# Side-chain changes at the interface of a minibinder and Hcp

The target is Hcp, the tube protein of the type VI secretion system, from Neoroseomonas: MCFEGAKTGPLKGEAKVPGDIPTTPASGDWIELKSCSFSGQPHSRLGAKVDTSINIIRISKPTDGSSVGLLSELFWGSPRSKAAIVFMRTEADAPVEYMRLELKDVGIVGCRWDSGSDRPTETYDLAVDDFTLITWTFEGQVRGAQSVTQIMNGV

The starting design is a 71-residue minibinder: SPQARRNAMLEELFAEALEPVKKASREDGSSEVLSVEVNDVIDGGRPAETKTLTFLHRGVRKVFETRLFAN

Predicted structure:
């Protein structure tokens, strides 16, 4: 993940990502993630109990140089940060991006630290109204056509 | 033990997490503590204690949690 707009300044990432992989819409270092999952409820869904539903992207990561800045965003941050989350496959001769999430207006609304491993595991809930999902087709190891989908909060 | 040291660090982190919320509440009312909860859970067959701070920040509900595994 690349995350721009932290109040503490540019976040230190420890991920090894090829230099030709775009950080758009964000800028800065790459942060290595253990997991990324999508969860949310559309605002305009018929029969919804709440009048405010937002998309939640849940990430987990080990403690690294970005940890203090991301935790600070929970308490002091705004919902106007920018992020990119990229998914790499290494089955070919070089790492290739096969999926991408682009977040133009994101805030941190949840954080958990757990003591289960030597480096505490951190889990963050990223709140976003809309995000862009980008995928590619593959024929064997050869990347093909790009598909771009906007995931929108509500109708 | 390494586990006890990690748990002590996370206990202090949780105690210190209240200060930003209280300070923002005193200075401009931008934050408010909604609840502090302590629960015992089983996570992947391991007993753990969770502490959960639920708060408002500029009208948005936010959550900070620590999870301390027993040895």
């Amino acid at each position: 993940m690349c995350f721009e707009g932290a109040k503490t300044g540019p976040l230190k990432g420890e991920a090894k990502v090829p230099g030709d992989i775009p950080t758009t819409p964000a800028s800065g270092d790459w942060i290595e993630l253990k997991s990324c999952s999508f969860s949310g409820q559309p605002h305009s869904r018929l029969g919804a109990k709440v009048d405010t539903s937002i998309n939640i992207i849940r990430i987990s990561k080990p403690t690294d140089g970005s940890s203090v800045g991301l935790l600070s965003e929970l308490f002091w941050g705004s919902p106007r940060s920018k992020a990119a989350i990229v998914f790499m496959r290494t089955e070919a001769d070089a790492p290739v991006e096969y999926m991408r999430l682009e977040l133009k207006d994101v805030g941190i609304v949840g954080c958990r630290w757990d003591s289960g491993s030597d480096r505490p595991t951190e889990t963050y809930d990223l709140a976003v109204d809309d995000f862009t999902l980008i995928t590619w087709t593959f024929e064997g190891q050869v990347r093909g056509a790009q598909s771009v989908t906007q995931i929108m909060n509500g109708v | 033990s390494p586990q006890a040291r990690r748990n002590a660090m996370l206990e202090e982190l949780f105690a210190e997490a209240l200060e930003p919320v209280k300070k923002a509440s005193r200075e401009d009312g931008s934050s408010e503590v909604l609840s502090v909860e302590v629960n015992d859970v089983i996570d992947g067959g391991r007993p753990a204690e969770t502490k959960t701070l639920t708060f408002l920040h500029r009208g948005v509900r936010k959550v900070f949690e620590t999870r301390l595994f027993a040895n």

The site on the target combines a hydrophobic helical patch (Leu71, Leu74, Phe75 and Trp76), an exposed strand edge (Ile108 to Asp114) and the polar loop that follows it (Ser115 to Pro120). The binder's third strand pairs with that edge, its helix stretches from the loop to the patch, and its second strand also meets the patch. All changes are made in the binder. Every structure and outcome here is predicted, and no binding has been measured.

## 1. K62M/L68I

In the binder's third strand, Lys62 lies against the target's Leu74 and Val109 and hydrogen-bonds to the Leu74 backbone, while Leu68 only grazes target Ser115. With both replaced, the modelled interaction gets weaker, and the starting design remains the running best.

Met62 keeps the nonpolar contacts but has no amine to donate the hydrogen bond, and binder His57 loses its hold on target Phe75 and Trp76. Since Ile68 is as peripheral as the leucine, position 62 is the likelier cause.

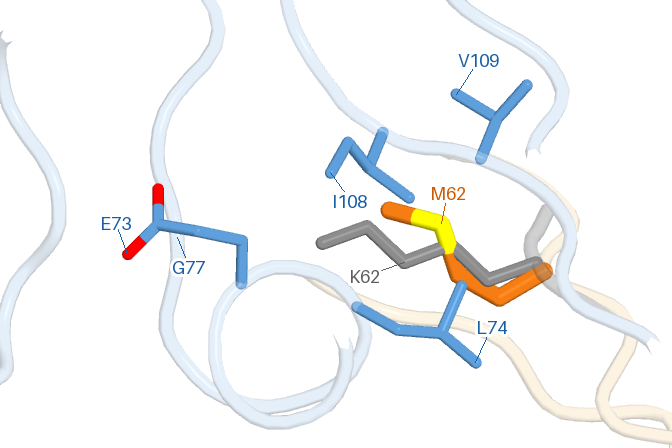
K62M beside target Leu74 and Val109, with the old side chain gray, the new one orange and target residues blue. Each close-up shows one of several predicted models, with close polar atoms joined by dashes; the discussion ignores those that don't recur across predictions.

## 2. M9F/K22Q

Both positions are in the binder's helix, where Met9 brushes target Pro120 and Lys22 has no lasting contact. The modelled interaction is essentially unchanged, and neither change is kept.

Phe9 rests against target Trp113, while Gln22 stays clear of the interface. The added aromatic contact apparently contributes little.

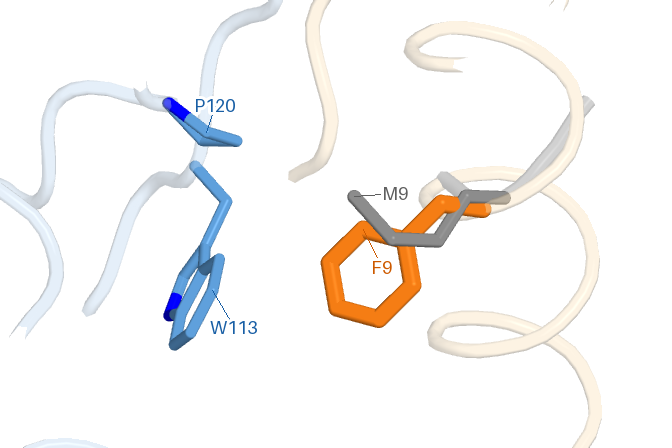
M9F with target Trp113 and Pro120.

## 3. H57M/E65R

His57, in the binder's second strand, touches target Trp76 and hydrogen-bonds to the Phe75 backbone. Glu65, in the third, pairs through its backbone with target Cys111 and Trp113 and forms a salt bridge with Arg112. The mutant's modelled interaction is far weaker, and it is discarded.

No reliable bound arrangement emerges, so new contacts cannot be read. Arg65 would plausibly repel target Arg112, and methionine cannot supply the histidine's hydrogen bond, but the two effects are not separated.

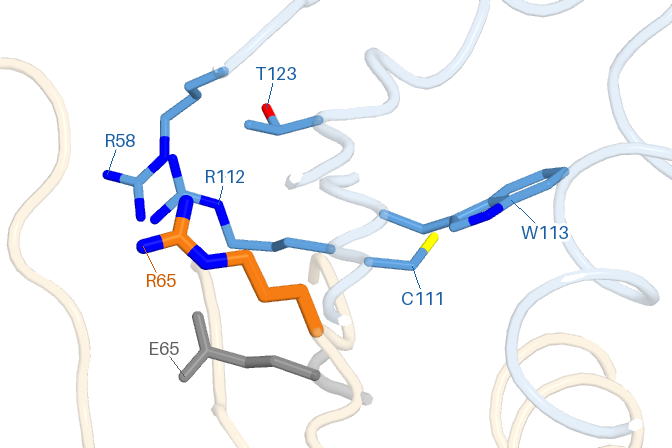
E65R laid onto the earlier design's pose, near target Cys111, Arg112 and Trp113.

## 4. T66M/R67N

Thr66 of the third strand skims target Trp113. Its neighbour Arg67 pairs with the backbone of target Trp113 and Ser115 and lies along Asp114 and the like-charged Arg112. Changing both weakens the modelled interaction, so the running best stands.

Met66 remains marginal. Asn67 preserves the pairing and hydrogen-bonds to target Asp114, but binder Leu10 and Phe69 lose contact with that aspartate. Looser packing may outweigh the relief of repulsion, although either change could be responsible.

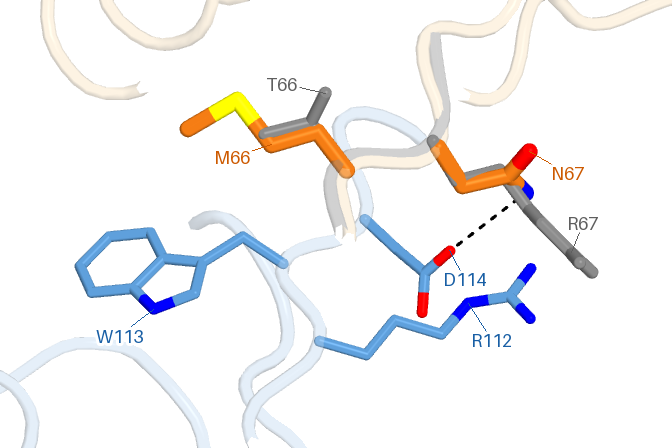
T66M/R67N with target Arg112, Trp113 and Asp114.

## 5. Q3D

Gln3, near the start of the binder's helix, hydrogen-bonds to both the side chain and backbone of target Ser115. Aspartate here gives a weaker modelled interaction and is not retained.

Asp3 makes no persistent contact, and binder Arg6 no longer rests against target Asp118. Shorter than glutamine and unable to donate a hydrogen bond, aspartate seems poorly suited to holding this loop.

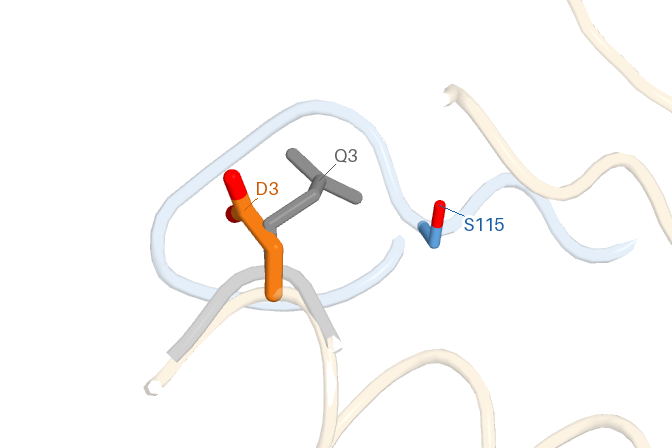
Q3D with target Ser115.

## 6. H57K

This mutant alters only His57, which bonds to the target's Phe75 backbone and touches Trp76. The modelled interaction holds level, and histidine stays.

Lys57 gives up the Trp76 contact but keeps the hydrogen bond. A flexible donor can apparently stand in for the ring.

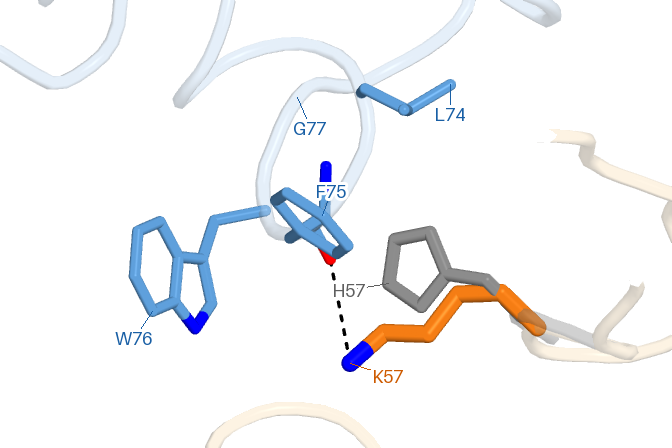
H57K with target Leu74, Phe75, Trp76 and Gly77.

## 7. T66V

Thr66, only lightly in touch with target Trp113, becomes the similarly shaped valine. There is no appreciable shift in the modelled interaction, and the change is dropped.

Val66 is equally peripheral, and an added hydrogen bond from the binder's Arg67 backbone to target Ser115 brings no evident benefit. The threonine hydroxyl appears dispensable.

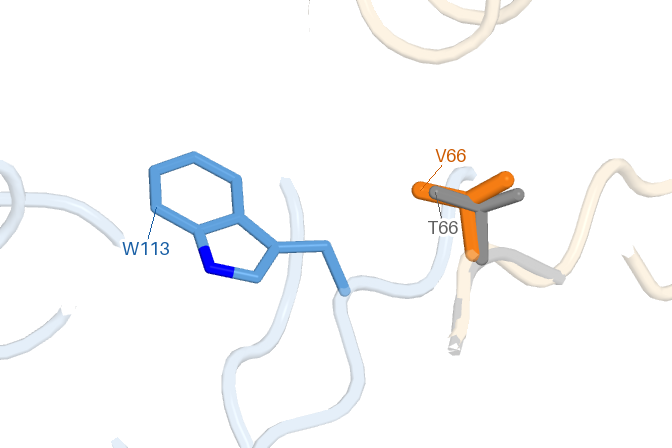
T66V with target Trp113.

## 8. A17K/V60E

Ala17 in the binder's helix contacts target Phe75, and Val60 in the third strand grazes target Val109. The modelled interaction gets stronger, and this mutant becomes the running best.

Lys17 reaches target Leu71 as well as Phe75, and binder Leu53 and His57 also settle against Phe75. Glu60 merely brushes target Pro79, while the salt bridge from binder Glu65 to target Arg112 disappears. The lysine's long hydrocarbon stem probably covers the patch more fully than a methyl group, though this pair alone cannot assign the credit.

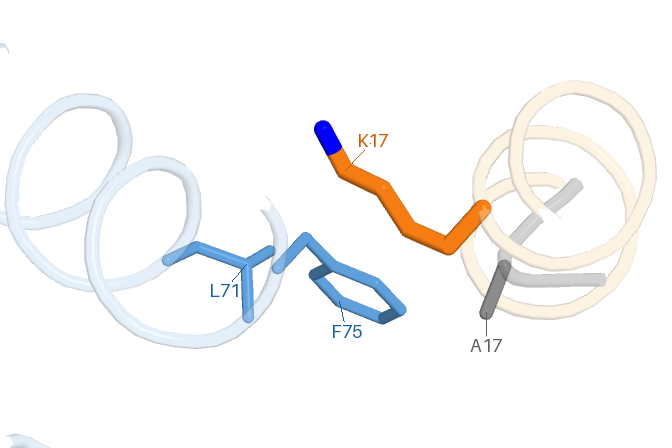
A17K with target Leu71 and Phe75.

## 9. R6Y/L10E

In the binder's helix, Arg6 bonds to the backbone of target Ser115 and Ser117 and lies against Ser117 and Asp118. Leu10 covers target Trp113, Asp114 and Ser115. Together the changes weaken the modelled interaction, and neither is adopted.

Tyr6 bonds to the backbone of target Ser117 and Asp118, but Glu10 makes only glancing contacts, and binder Gln3 and Asn7 lose their bonds to Ser115. A carboxylate likely fits badly between a tryptophan and an aspartate, although the tyrosine may share the blame.

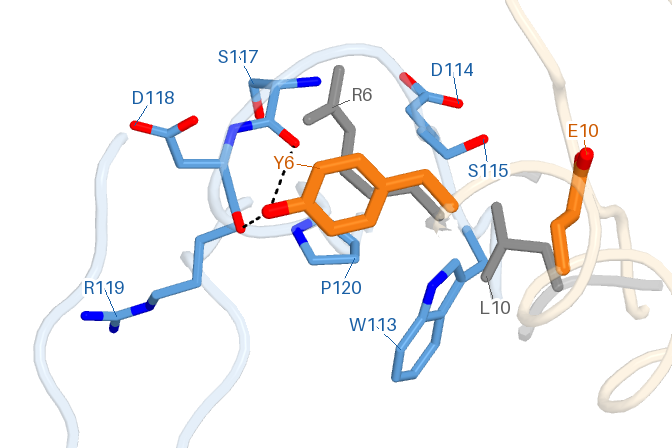
R6Y/L10E with target Trp113 to Ser115 and Ser117 to Pro120.

## 10. E60V

Glu60, at the fringe of target Pro79, reverts to valine while Lys17 stays. The modelled interaction is about as strong as before, so the running best keeps its glutamate.

Val60 again grazes target Val109. The indifference of this position points to A17K as the source of the gain in mutant 8.

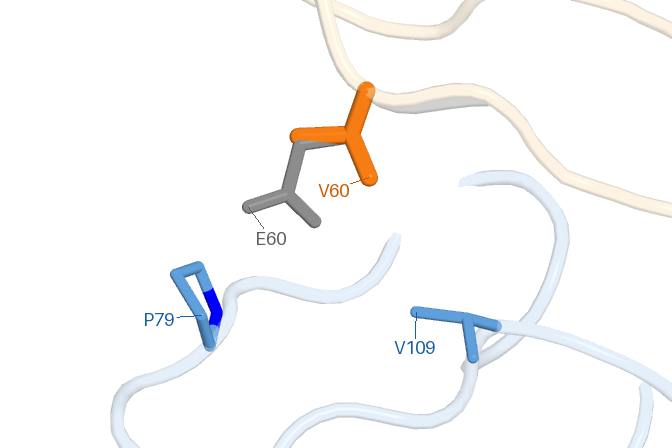
E60V with target Pro79 and Val109.

## 11. V63I

Val63 of the third strand pairs through its backbone with target Val109 and Cys111. Isoleucine makes no real difference to the modelled interaction and is not carried forward.

The pairing survives, as expected for another β-branched residue that favors strands. The salt bridge from binder Glu65 to target Arg112 returns without evident gain, suggesting that it matters little.

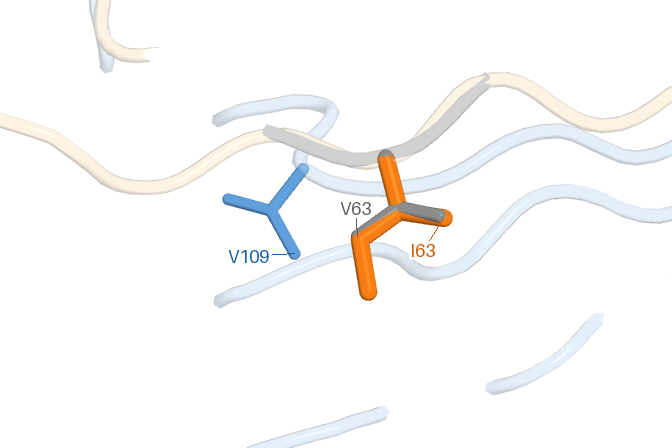
V63I with target Val109.

## 12. P20H/E60D

Pro20 in the binder's helix touches target Trp76, and Glu60 brushes target Pro79. With both changed, the modelled interaction stays much the same, as does the running best.

His20 and Asp60 reproduce those contacts, though binder Leu53 slips off target Phe75 and binder Phe69 off Ser115. Either ring at position 20 seems an adequate partner for the tryptophan.

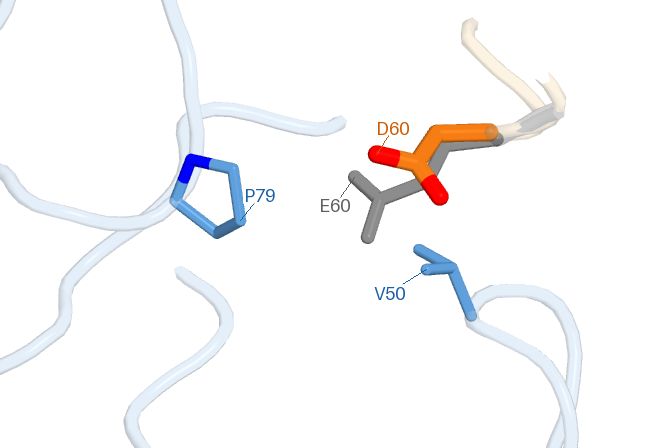
E60D with target Val50 and Pro79.

## 13. K17E

Lys17 stretches from the binder's helix across target Leu71 and Phe75. Reversing its charge makes the modelled interaction far weaker, and lysine is retained.

Glu17 loses Leu71 and scarcely reaches Phe75. Farther along the helix, binder Gln3 and Arg6 lose their bonds to target Ser115. Glutamate's shorter stem probably brings its charge too close to the hydrophobic patch, whereas lysine can cover the patch and keep its amine in solvent.

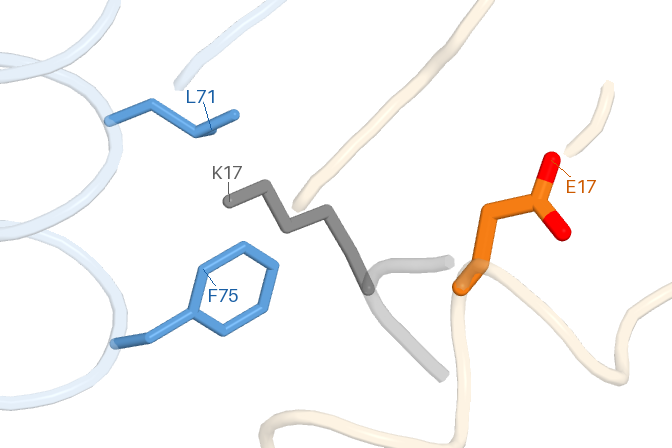
K17E with target Leu71 and Phe75.

## 14. S31H

Ser31, in the binder's first strand, makes only faint contact with target Trp76. Histidine strengthens the modelled interaction and joins Lys17 and Glu60 in the running best.

His31 lies against Trp76 and hydrogen-bonds to the target's Phe75 backbone, while binder His57 ceases to touch Phe75. The larger side chain likely succeeds by offering both a flat surface and a donor across a gap that serine cannot span.

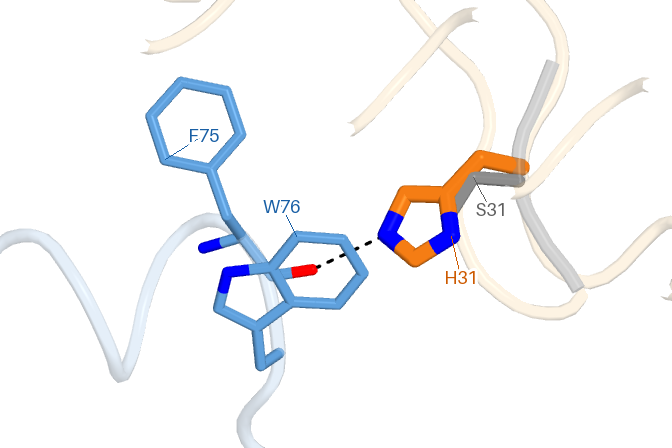
S31H with target Phe75 and Trp76.

## 15. H57V/F64L

Binder His57 now touches target Trp76, while Phe64 of the third strand nestles among target Leu71, Leu74, Phe75 and Cys111. The modelled interaction weakens with this pair, which is set aside.

Val57 loses Trp76 and only skirts Leu74 and Phe75, and Leu64 no longer reaches Leu71. Binder Lys62 moves its hydrogen bond from the target's Leu74 backbone to that of Ile108. Both smaller side chains plausibly leave the patch underfilled.

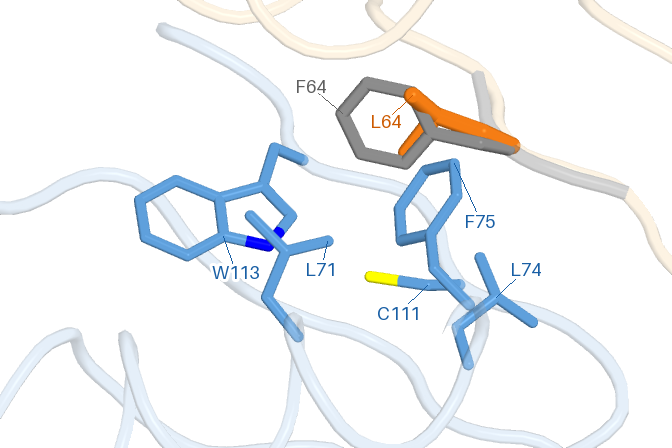
F64L with target Leu71, Leu74, Phe75, Cys111 and Trp113.

## 16. F64L/R67K

The change at Phe64, which sits in the hydrophobic patch, is now combined with one at Arg67, which lies along target Arg112 and Asp114. The result is a far weaker modelled interaction, and both original residues stay.

Leu64 again misses target Leu71. Lys67 maintains the backbone pairing and the Asp114 contact but leaves Arg112. Two weakened mutants now share F64L, which casts suspicion on it without isolating it. The contacts do not explain why this loss is so large.

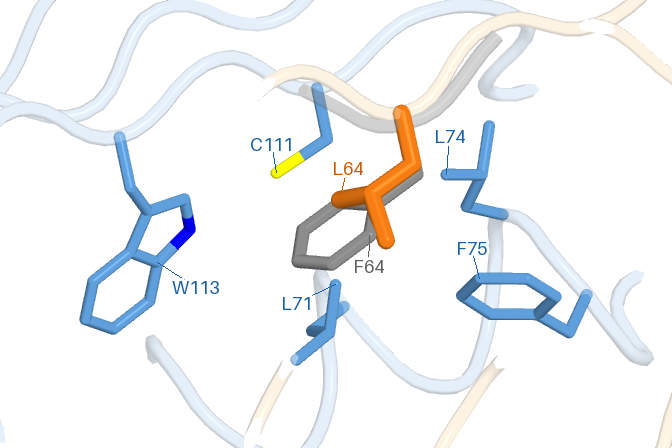
F64L in this mutant, with target Leu71, Leu74, Phe75, Cys111 and Trp113.

## 17. K62H

Binder Lys62 runs between target Leu74 and Val109 and bonds to the Leu74 backbone. With histidine in its place, the modelled interaction becomes far weaker, and the change is rejected.

The prediction yields no dependable placement of the binder. Taken with K62M in mutant 1, this suggests a need for both a long, flexible stem and a terminal donor: methionine offers only the stem, and histidine is short and rigid.

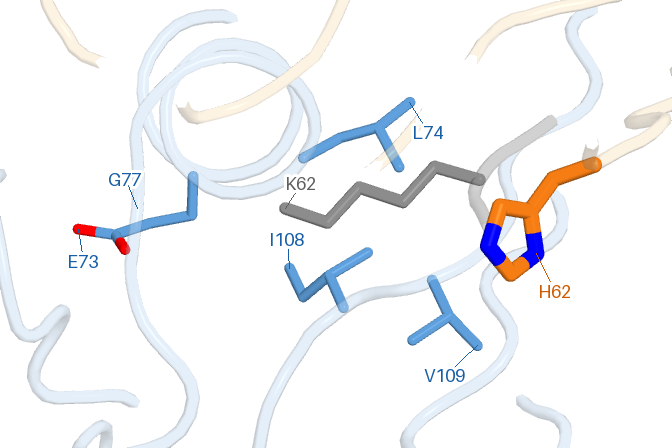
K62H laid onto the earlier design's pose, near target Leu74, Ile108 and Val109.

## 18. T50D/H57K

In the binder's second strand, Thr50 has no regular target contact and His57 touches target Trp76. The modelled interaction neither gains nor loses appreciably, leaving the running best in place.

Asp50 stays out of the interface. Lys57 contacts target Phe75 and Trp76 and bonds to the Gly77 backbone, while binder Lys62 switches its bond from target Leu74 to Ile108. As in mutant 6, lysine appears to substitute adequately for histidine.

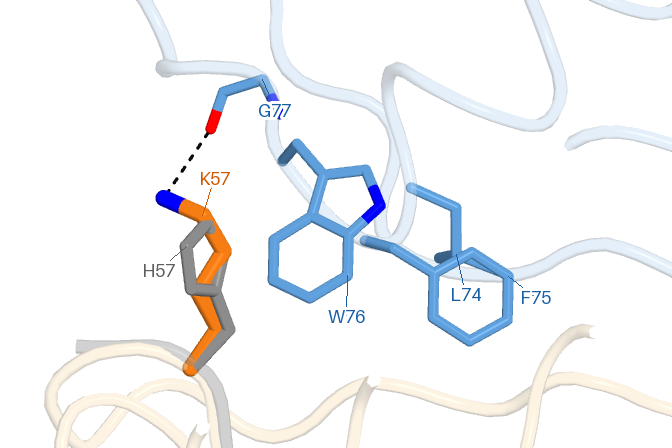
H57K with target Leu74, Phe75, Trp76 and Gly77.

## The best design and what the target favors

The best design is mutant 14, carrying A17K/S31H/V60E, and its modelled interaction is far stronger than that of the starting design: SPQARRNAMLEELFAEKLEPVKKASREDGSHEVLSVEVNDVIDGGRPAETKTLTFLHRGERKVFETRLFAN

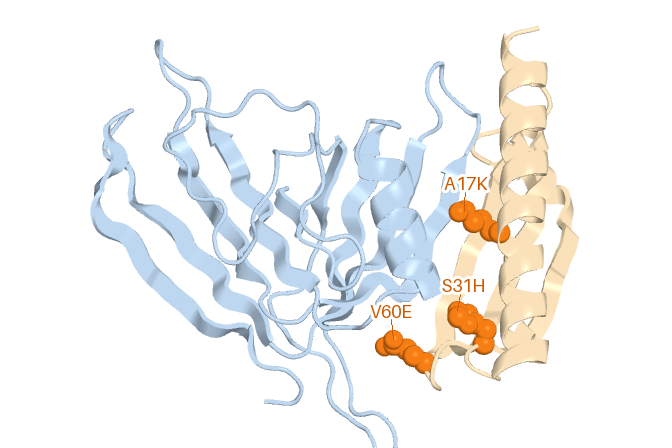
The final complex, with the target pale blue, the binder pale orange and side chains that differ from the start shown as orange spheres.

The predictions favor a binder that pairs its third strand with the target's strand edge, through the backbones of positions 63, 65 and 67, and covers the hydrophobic patch closely. Both gains arise at that patch: long-stemmed Lys17 over target Leu71 and Phe75, and His31, which provides a ring for Trp76 and a donor for the Phe75 backbone. Binder position 62 favors lysine's reach and amine, and position 57 accepts histidine or lysine. At the target's loop, Gln3 is preferred to aspartate as a partner for Ser115. Paired changes suggest, less firmly, keeping the binder's aromatic Phe64, nonpolar Leu10, and Arg6 and Arg67.

The predictions disfavor acidic residues at binder positions 3 and 17 and histidine at 62. They probably also disfavor methionine at 62, glutamate at 10, a smaller side chain at 64, and a positive charge at 65 facing target Arg112. Binder positions 9, 20, 22, 50, 60, 63 and 66 tolerate changes such as those that left the modelled interaction level, but show no predicted gain.